Engineer: The target is 3-deoxy-manno-octulosonate cytidylyltransferase from Pseudomonadota: MSFSYHIVIPARFDSQRLPGKPLLDIAGKPLIQRVYECAQQSDADSITVATDNQEIFDRVEAFRGVVYMTRKDHLSGTDRVAEATQLLGLAEDALVLNLQGDEPLISPVLINQVAQALVNAPDVMISSACCPIESLAEYQDPNVVKVVRNQRRLAAYFSRAPIPWIRDEGSSDRSGMRWSDAYRHLGIYAYRVGYLTRFCELPPAPTELTEKLEQLRALWYGDAIMVCDAKEIPGPGVDTAQDLRRVVEYFESLPAQIDKND

The starting nanobody, numbered sequentially along its chain, is: EVQLQESGGGLVQAGGSLRLSCAASGRTFSIFLMGWFRQAPGKEREFVAEILVRLGGTYYADSVKGRFTISRDNAKNTVYLQMNSLKPEDTAVYYCAAARAGSWEYAYWGQGTQVTVSS

A model of the two together, with the target as the first chain:
Amino acid sequence: MSFSYHIVIPARFDSQRLPGKPLLDIAGKPLIQRVYECAQQSDADSITVATDNQEIFDRVEAFRGVVYMTRKDHLSGTDRVAEATQLLGLAEDALVLNLQGDEPLISPVLINQVAQALVNAPDVMISSACCPIESLAEYQDPNVVKVVRNQRRLAAYFSRAPIPWIRDEGSSDRSGMRWSDAYRHLGIYAYRVGYLTRFCELPPAPTELTEKLEQLRALWYGDAIMVCDAKEIPGPGVDTAQDLRRVVEYFESLPAQIDKND
Amino acid sequence: EVQLQESGGGLVQAGGSLRLSCAASGRTFSIFLMGWFRQAPGKEREFVAEILVRLGGTYYADSVKGRFTISRDNAKNTVYLQMNSLKPEDTAVYYCAAARAGSWEYAYWGQGTQVTVSS
């Protein structure tokens, strides 16, 4: 049995740490092209860049990618994806995956998995992924988002705090013990298109604002999020100049691409 | 979890050479980045070198460029630090480190190996 889903890559020009980030060179191709080409390795039926910037638009057209101009005043990439689904004319029951424009090492296997998790849960409107936490430092790190799920793998809560709380004696030194029941959230999401439109119209939730975690809006309004166990952990994204250097070195180290004659 | 074990430290004369090894075990298949750090007595831990373990890209602190070489043997899950033209100021405990899966953040650390450079 096959299913269809669509990838939208939101890309805006303004970035606080890396101005013009989608256009930065990664071993001869702009960052947005690296992400686009990774998405092409997935089973998605379509891949679309949604941008507010003519320079990004022109660059995507130059590498023959599909791109739409979207409003400049969006407050989030999620809002931009929602607009793109309307410009594309996607049906309300279609599936859309929001692929961040700064993840050139994202896993096509993980992309397919997150989309499939939503298909497998027809009463659920959002899917995402997680992986096991593997150290006390990770469990305690407020930059690592933790997720607690019920038996059906629906999210109970996401937090920057160490959840679930580990109450055993000597919990401060738990190498390999109880945090094995703790999971790190991976920030990749698929939505049903009709729900995504409604999600973007809902007021931000108090917990969302406190944690600075957009997905908490869904939980606040009683909407379920399916969180699958990632089959592959993606490579890191690009947020800083050092990240960019490391990613450039990664791609420069790859064997040269060879065109097939088929 | 990832476990790291350093070896190869010791006493060496100024101008000499030493090779450190760091064997990684556990869930190593998701690691993109490994490196070496050092800490002299009374000082903060400082970066020395790093390597993109899957493909071999390298980066060095300015203080060691041209003298130190980081390399890897993926079949053995081992990273090496070849230290040449050693100076007394290279004296420190050297720590191997690995980044968290899916991250550039160093999260796993070895116990360290002492390197002492005599004048």

Analyst: The structures and binding effects here are all computed predictions, not measurements.

Engineer: What does the nanobody mutation G102N do to binding?

Analyst: It is predicted to weaken binding. G102, in CDR3, grazes the target loop from I233 to P236. With asparagine, the nanobody has no reliable placement, so this spot may need glycine's small size or backbone freedom.

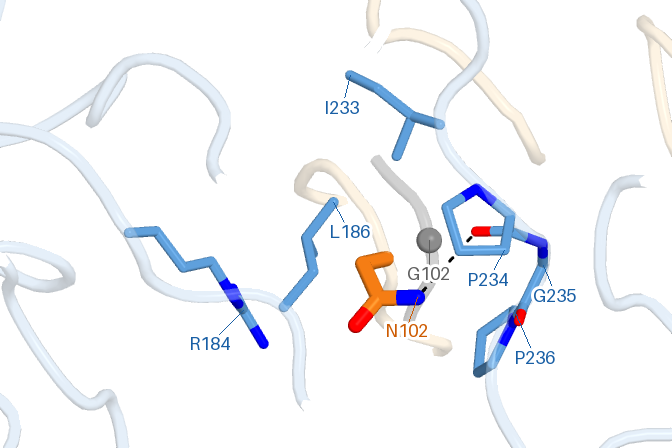
G102N near target I233 to P236, with the old side chain gray, the new one orange and target residues blue. Only one of the repeated predictions is pictured each time, with dashes for its possible hydrogen bonds; the text goes by what most predictions agree on, which may be fewer bonds.

Engineer: What happens to binding in the R27H, G102V, S103Y variant?

Analyst: It likely drops sharply. R27, in CDR1, forms a salt bridge with target E134, which a mostly neutral histidine would struggle to keep. The CDR3 mutations add bulk beside target P236. The binding geometry becomes uncertain, and I can't single out a cause.

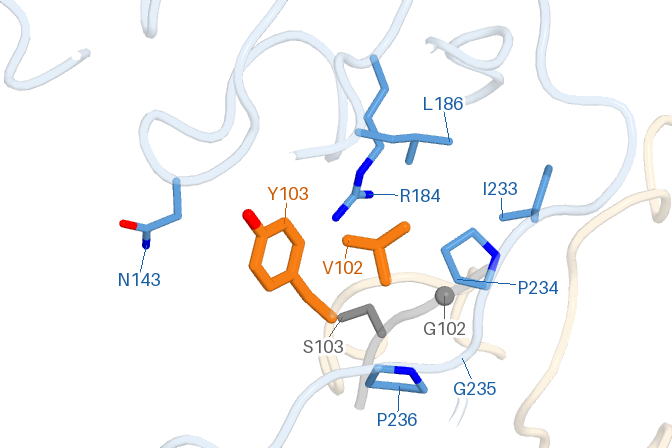
G102V and S103Y with target R184 and I233 to P236.

Engineer: Is G57D a help, a hindrance, or neither?

Analyst: A major hindrance, as modelled. G57, in CDR2, only brushes target S253, and the variant has no dependable fit. Losing glycine's flexibility could matter, though that faint contact explains little.

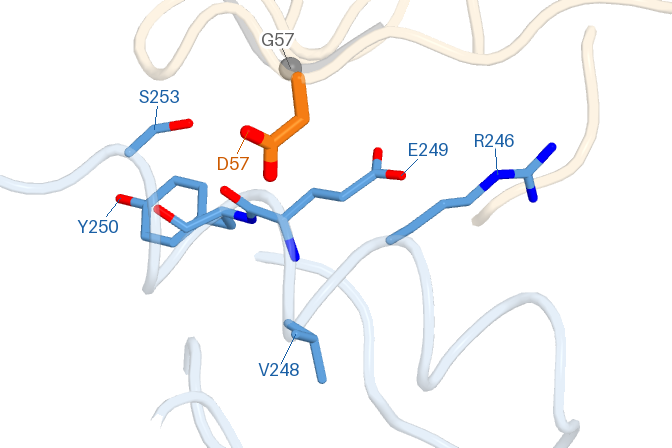
G57D laid onto the earlier design's pose, with target E249, Y250 and S253.

Engineer: Is R27Q with G57V predicted to improve on the current lead?

Analyst: No, it's a predicted step backward from the starting design. Glutamine lacks the charge to pair with target E134, and valine constrains the CDR2 backbone. Either could be why no clear binding arrangement emerges.

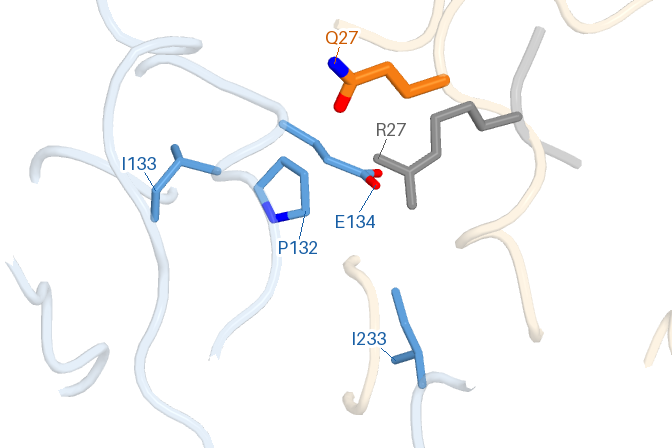
R27Q with target P132, E134 and I233.

Engineer: Is W104Y an upgrade for binding?

Analyst: Yes, a large predicted upgrade, and it becomes the current lead. In CDR3, tryptophan lies against target L105, P236, D243, R246 and V247, and hydrogen-bonds to the G237 backbone. Tyrosine keeps P236, D243 and R246 and adds Y250.

The nanobody also shifts. Its E50 trades a salt bridge with target R245 for a hydrogen bond to Y250, and its L52 reaches target L105, while its F32 and L33 each lose a contact. The smaller ring seems to let it settle better around Y250.

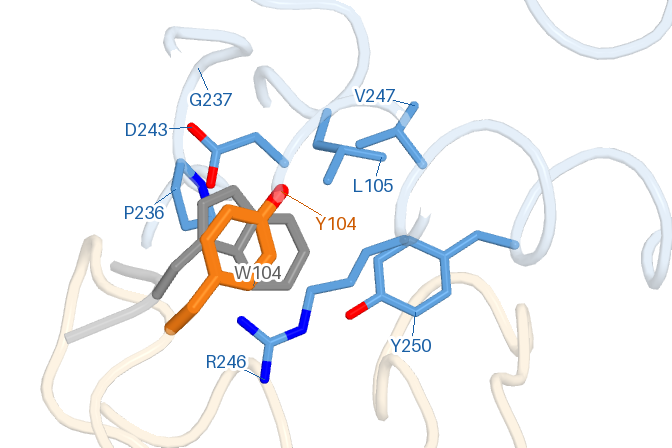
W104Y with target L105, P236, R246 and Y250.

Engineer: What does G102Y with Y104W do?

Analyst: It greatly weakens predicted binding. Y102 touches target R184, L186, I233 and P234, and tryptophan regains its bond to G237. But the nanobody loses its E50 contacts with target Y250 and its L52 contact with target L105. Undoing the previous mutation may account for much of this, so the effect of Y102 is unclear.

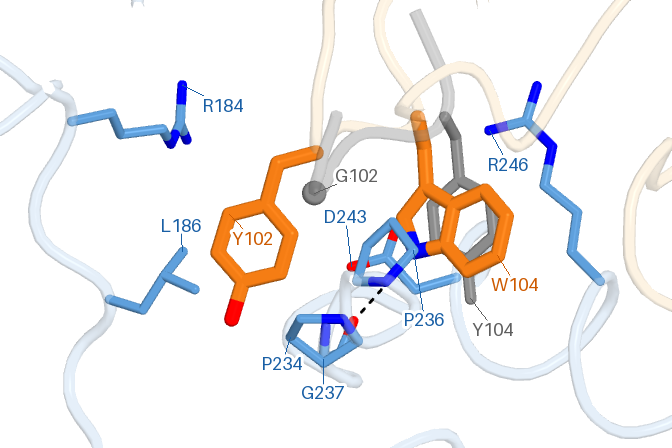
Y104W and G102Y with target R184, L186, P236 and R246.

Engineer: What happens to binding with S103G?

Analyst: It likely goes down. Both residues just skim target P236, and nanobody Y108 even gains a hydrogen bond to the target's E134 backbone. The contacts don't explain the decline; a second consecutive glycine might leave CDR3 too floppy.

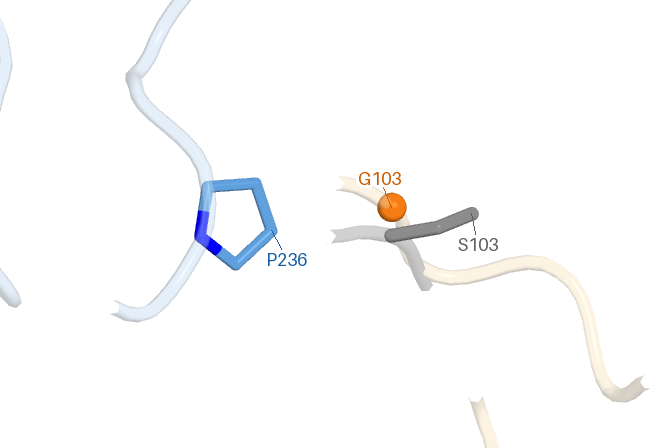
S103G beside target P236.

Engineer: What's your verdict on Y59R with A107V?

Analyst: A predicted help, and both enter the current lead. In CDR2, arginine keeps tyrosine's contacts with target R246, E249 and Y250 and adds a salt bridge to E249, despite the like charge of R246. In CDR3, V107 just reaches target E134, where alanine had no steady contact.

Elsewhere, nanobody R54 gains a hydrogen bond to the target's I106 backbone, while nanobody K65 loses its own bridge to E249. The new charge pair plausibly contributes, but neither mutation appears alone.

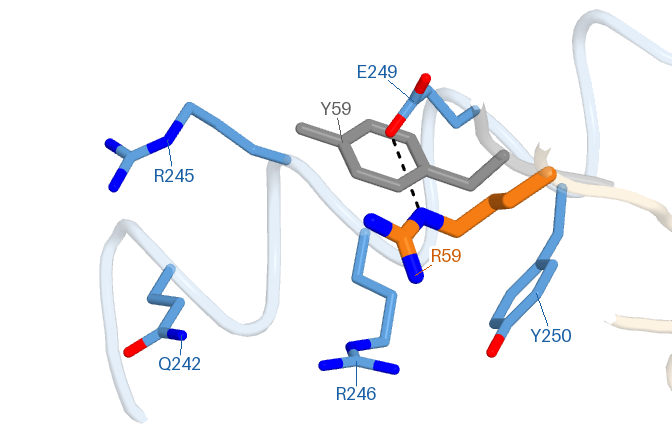
Y59R with target R246, E249 and Y250.

Engineer: Does G57W with Y104E improve on the current lead?

Analyst: No, it's a long step backward in the predictions, with no trustworthy placement. G57 sits close to target Y250, S253 and L254, where tryptophan may not fit. Glutamate removes the ring that rests against target P236, R246 and Y250.

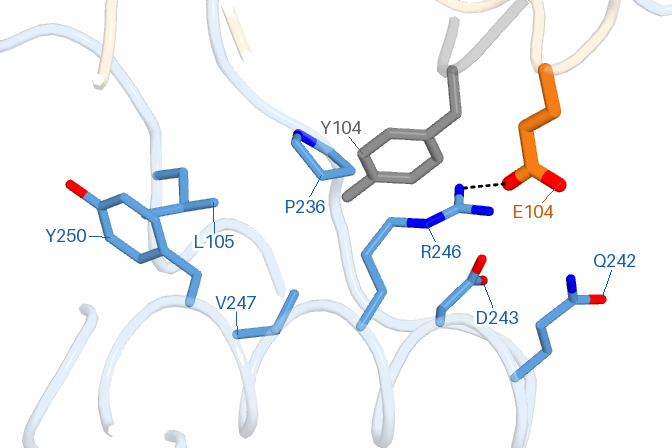
Y104E with target P236, D243, R246 and Y250.

Engineer: Is the combination F32Y, G57L and R100T an upgrade?

Analyst: No, a steep predicted downgrade. F32, in CDR1, covers target P234 to P236, a nonpolar stretch that may not welcome a hydroxyl. Leucine adds bulk in CDR2, and threonine gives up a CDR3 salt bridge to target E138. The fit is too uncertain to assign blame.

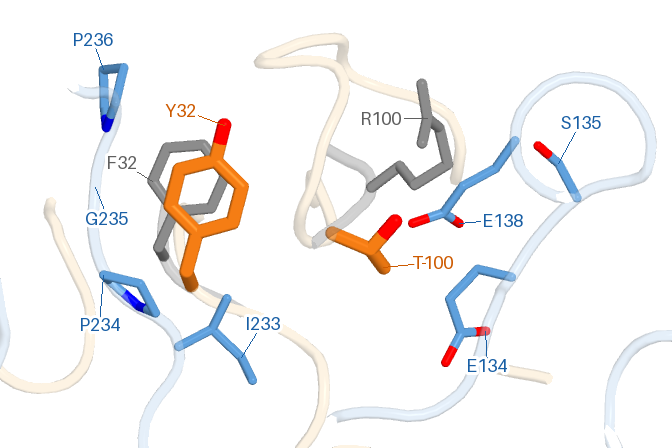
F32Y and R100T with target E134, E138 and P234 to P236.

Engineer: What do G56E, G102A and Y104L do together?

Analyst: They are expected to weaken binding severely. G56, in CDR2, lightly meets target S253 and L254, and G102 skirts target R184 and the P236 loop. Both gain side chains while position 104 loses its ring. No convincing complex results, and the effects can't be separated.

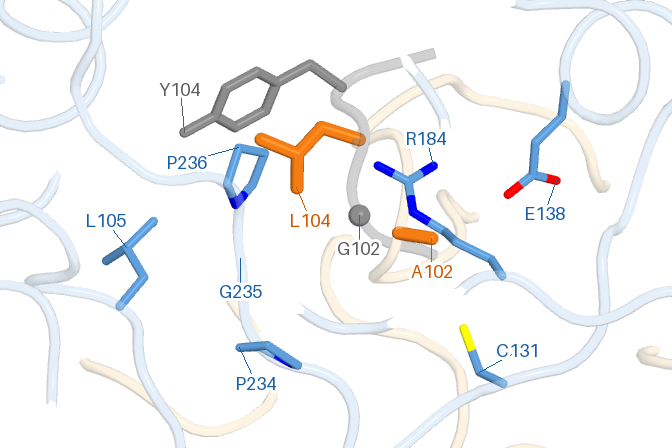
Y104L and G102A laid onto the earlier design's pose, with target L105, R184 and P234 to P236.

Engineer: What happens to binding with S30I, R100G and A101S?

Analyst: It likely goes up, and all three join the current lead. In CDR1, isoleucine rests against target E134, which serine hardly reached. G100 gives up the salt bridge to target E138, but also removes a positive charge near target R184. S101 exchanges alanine's contact with target I233 for a hydrogen bond to E138 and a backbone bond to R184.

A small neutral donor may suit these mixed charges better than arginine, though the credit belongs to the set.

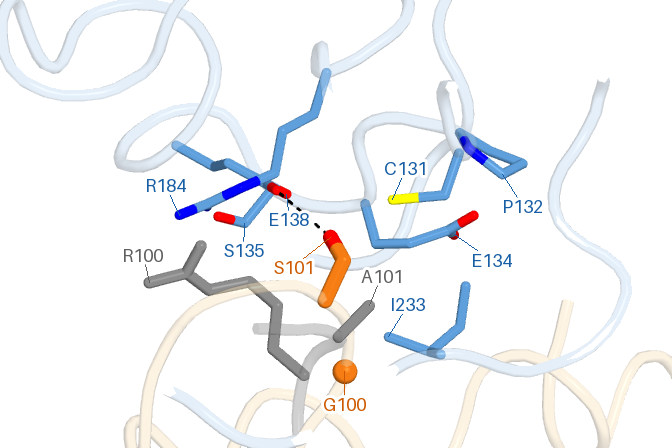
A101S and R100G with target E134, E138, R184 and I233.

Engineer: Do I30V, R59N and Y108M help or hinder?

Analyst: They hinder predicted binding considerably. V30 leaves target E134, touching E232 and forming backbone bonds with K231 and I233. N59 loses the salt bridge and scarcely reaches target E249 and Y250. In CDR3, M108 still touches E134 but lacks tyrosine's hydrogen bond. The lost polar links may outweigh the new ones.

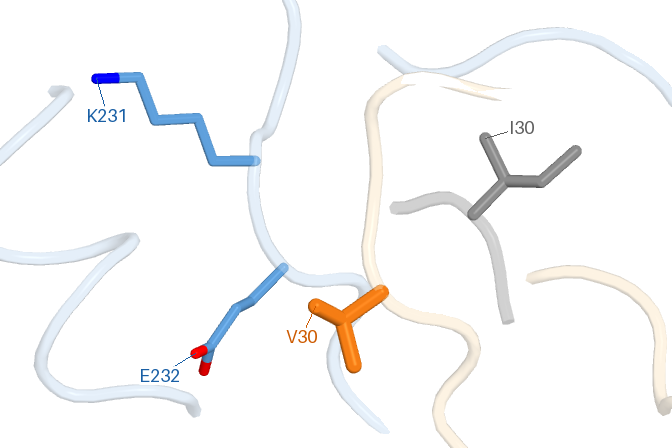
I30V with target K231 and E232, the old binder laid onto the new pose.

Engineer: Is S101L with Y108N an improvement on the current lead?

Analyst: No, it's predicted to be far worse. Leucine keeps the backbone bond to target R184 and nestles against C131 and I233, but cannot hydrogen-bond to E138. N108 loses steady contact altogether. Added nonpolar contact apparently fails to repay what is lost at the two target glutamates.

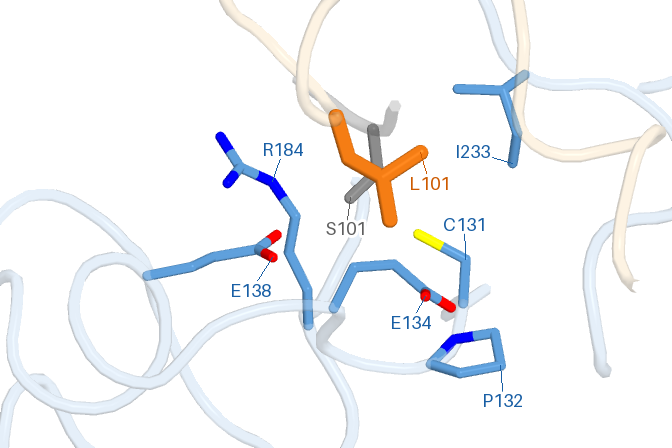
S101L with target C131, E138, R184 and I233.

Engineer: Which design comes out best overall?

Analyst: The one carrying S30I, Y59R, R100G, A101S, W104Y and A107V. It has a confidently modelled interface and far better predicted binding than the start: EVQLQESGGGLVQAGGSLRLSCAASGRTFIIFLMGWFRQAPGKEREFVAEILVRLGGTRYADSVKGRFTISRDNAKNTVYLQMNSLKPEDTAVYYCAAAGSGSYEYVYWGQGTQVTVSS

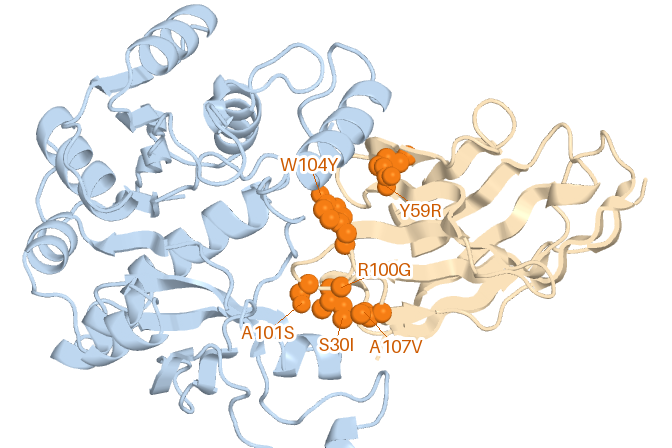
The final complex, with the target pale blue, the nanobody pale orange and side chains that differ from the start as orange spheres.

Engineer: What does this target want from a binder?

Analyst: The predictions favor tyrosine at nanobody position 104, against target P236, R246 and Y250. Its advantage over tryptophan is the only gain traced to a single mutation. Nanobody L33, L52 and the hydrogen-bonding E50 also surround target Y250, while the nonpolar F32 covers target P234 to P236.

The target's glutamates appear to want positive or hydrogen-bonding partners: R59 for E249, R54 for E232, R27 and Y108 for E134, and S101 for E138. Nanobody I30 adds bulk against E134, and the backbone at positions 101 and 102 bonds to target R184.

The predictions argue against replacing nanobody G57, G102 or S103, and, less directly, against removing the ring at 104 or the hydroxyl at 108. Extra contacts are no guarantee of better predicted binding when they come at the expense of those at target Y250 or the glutamates.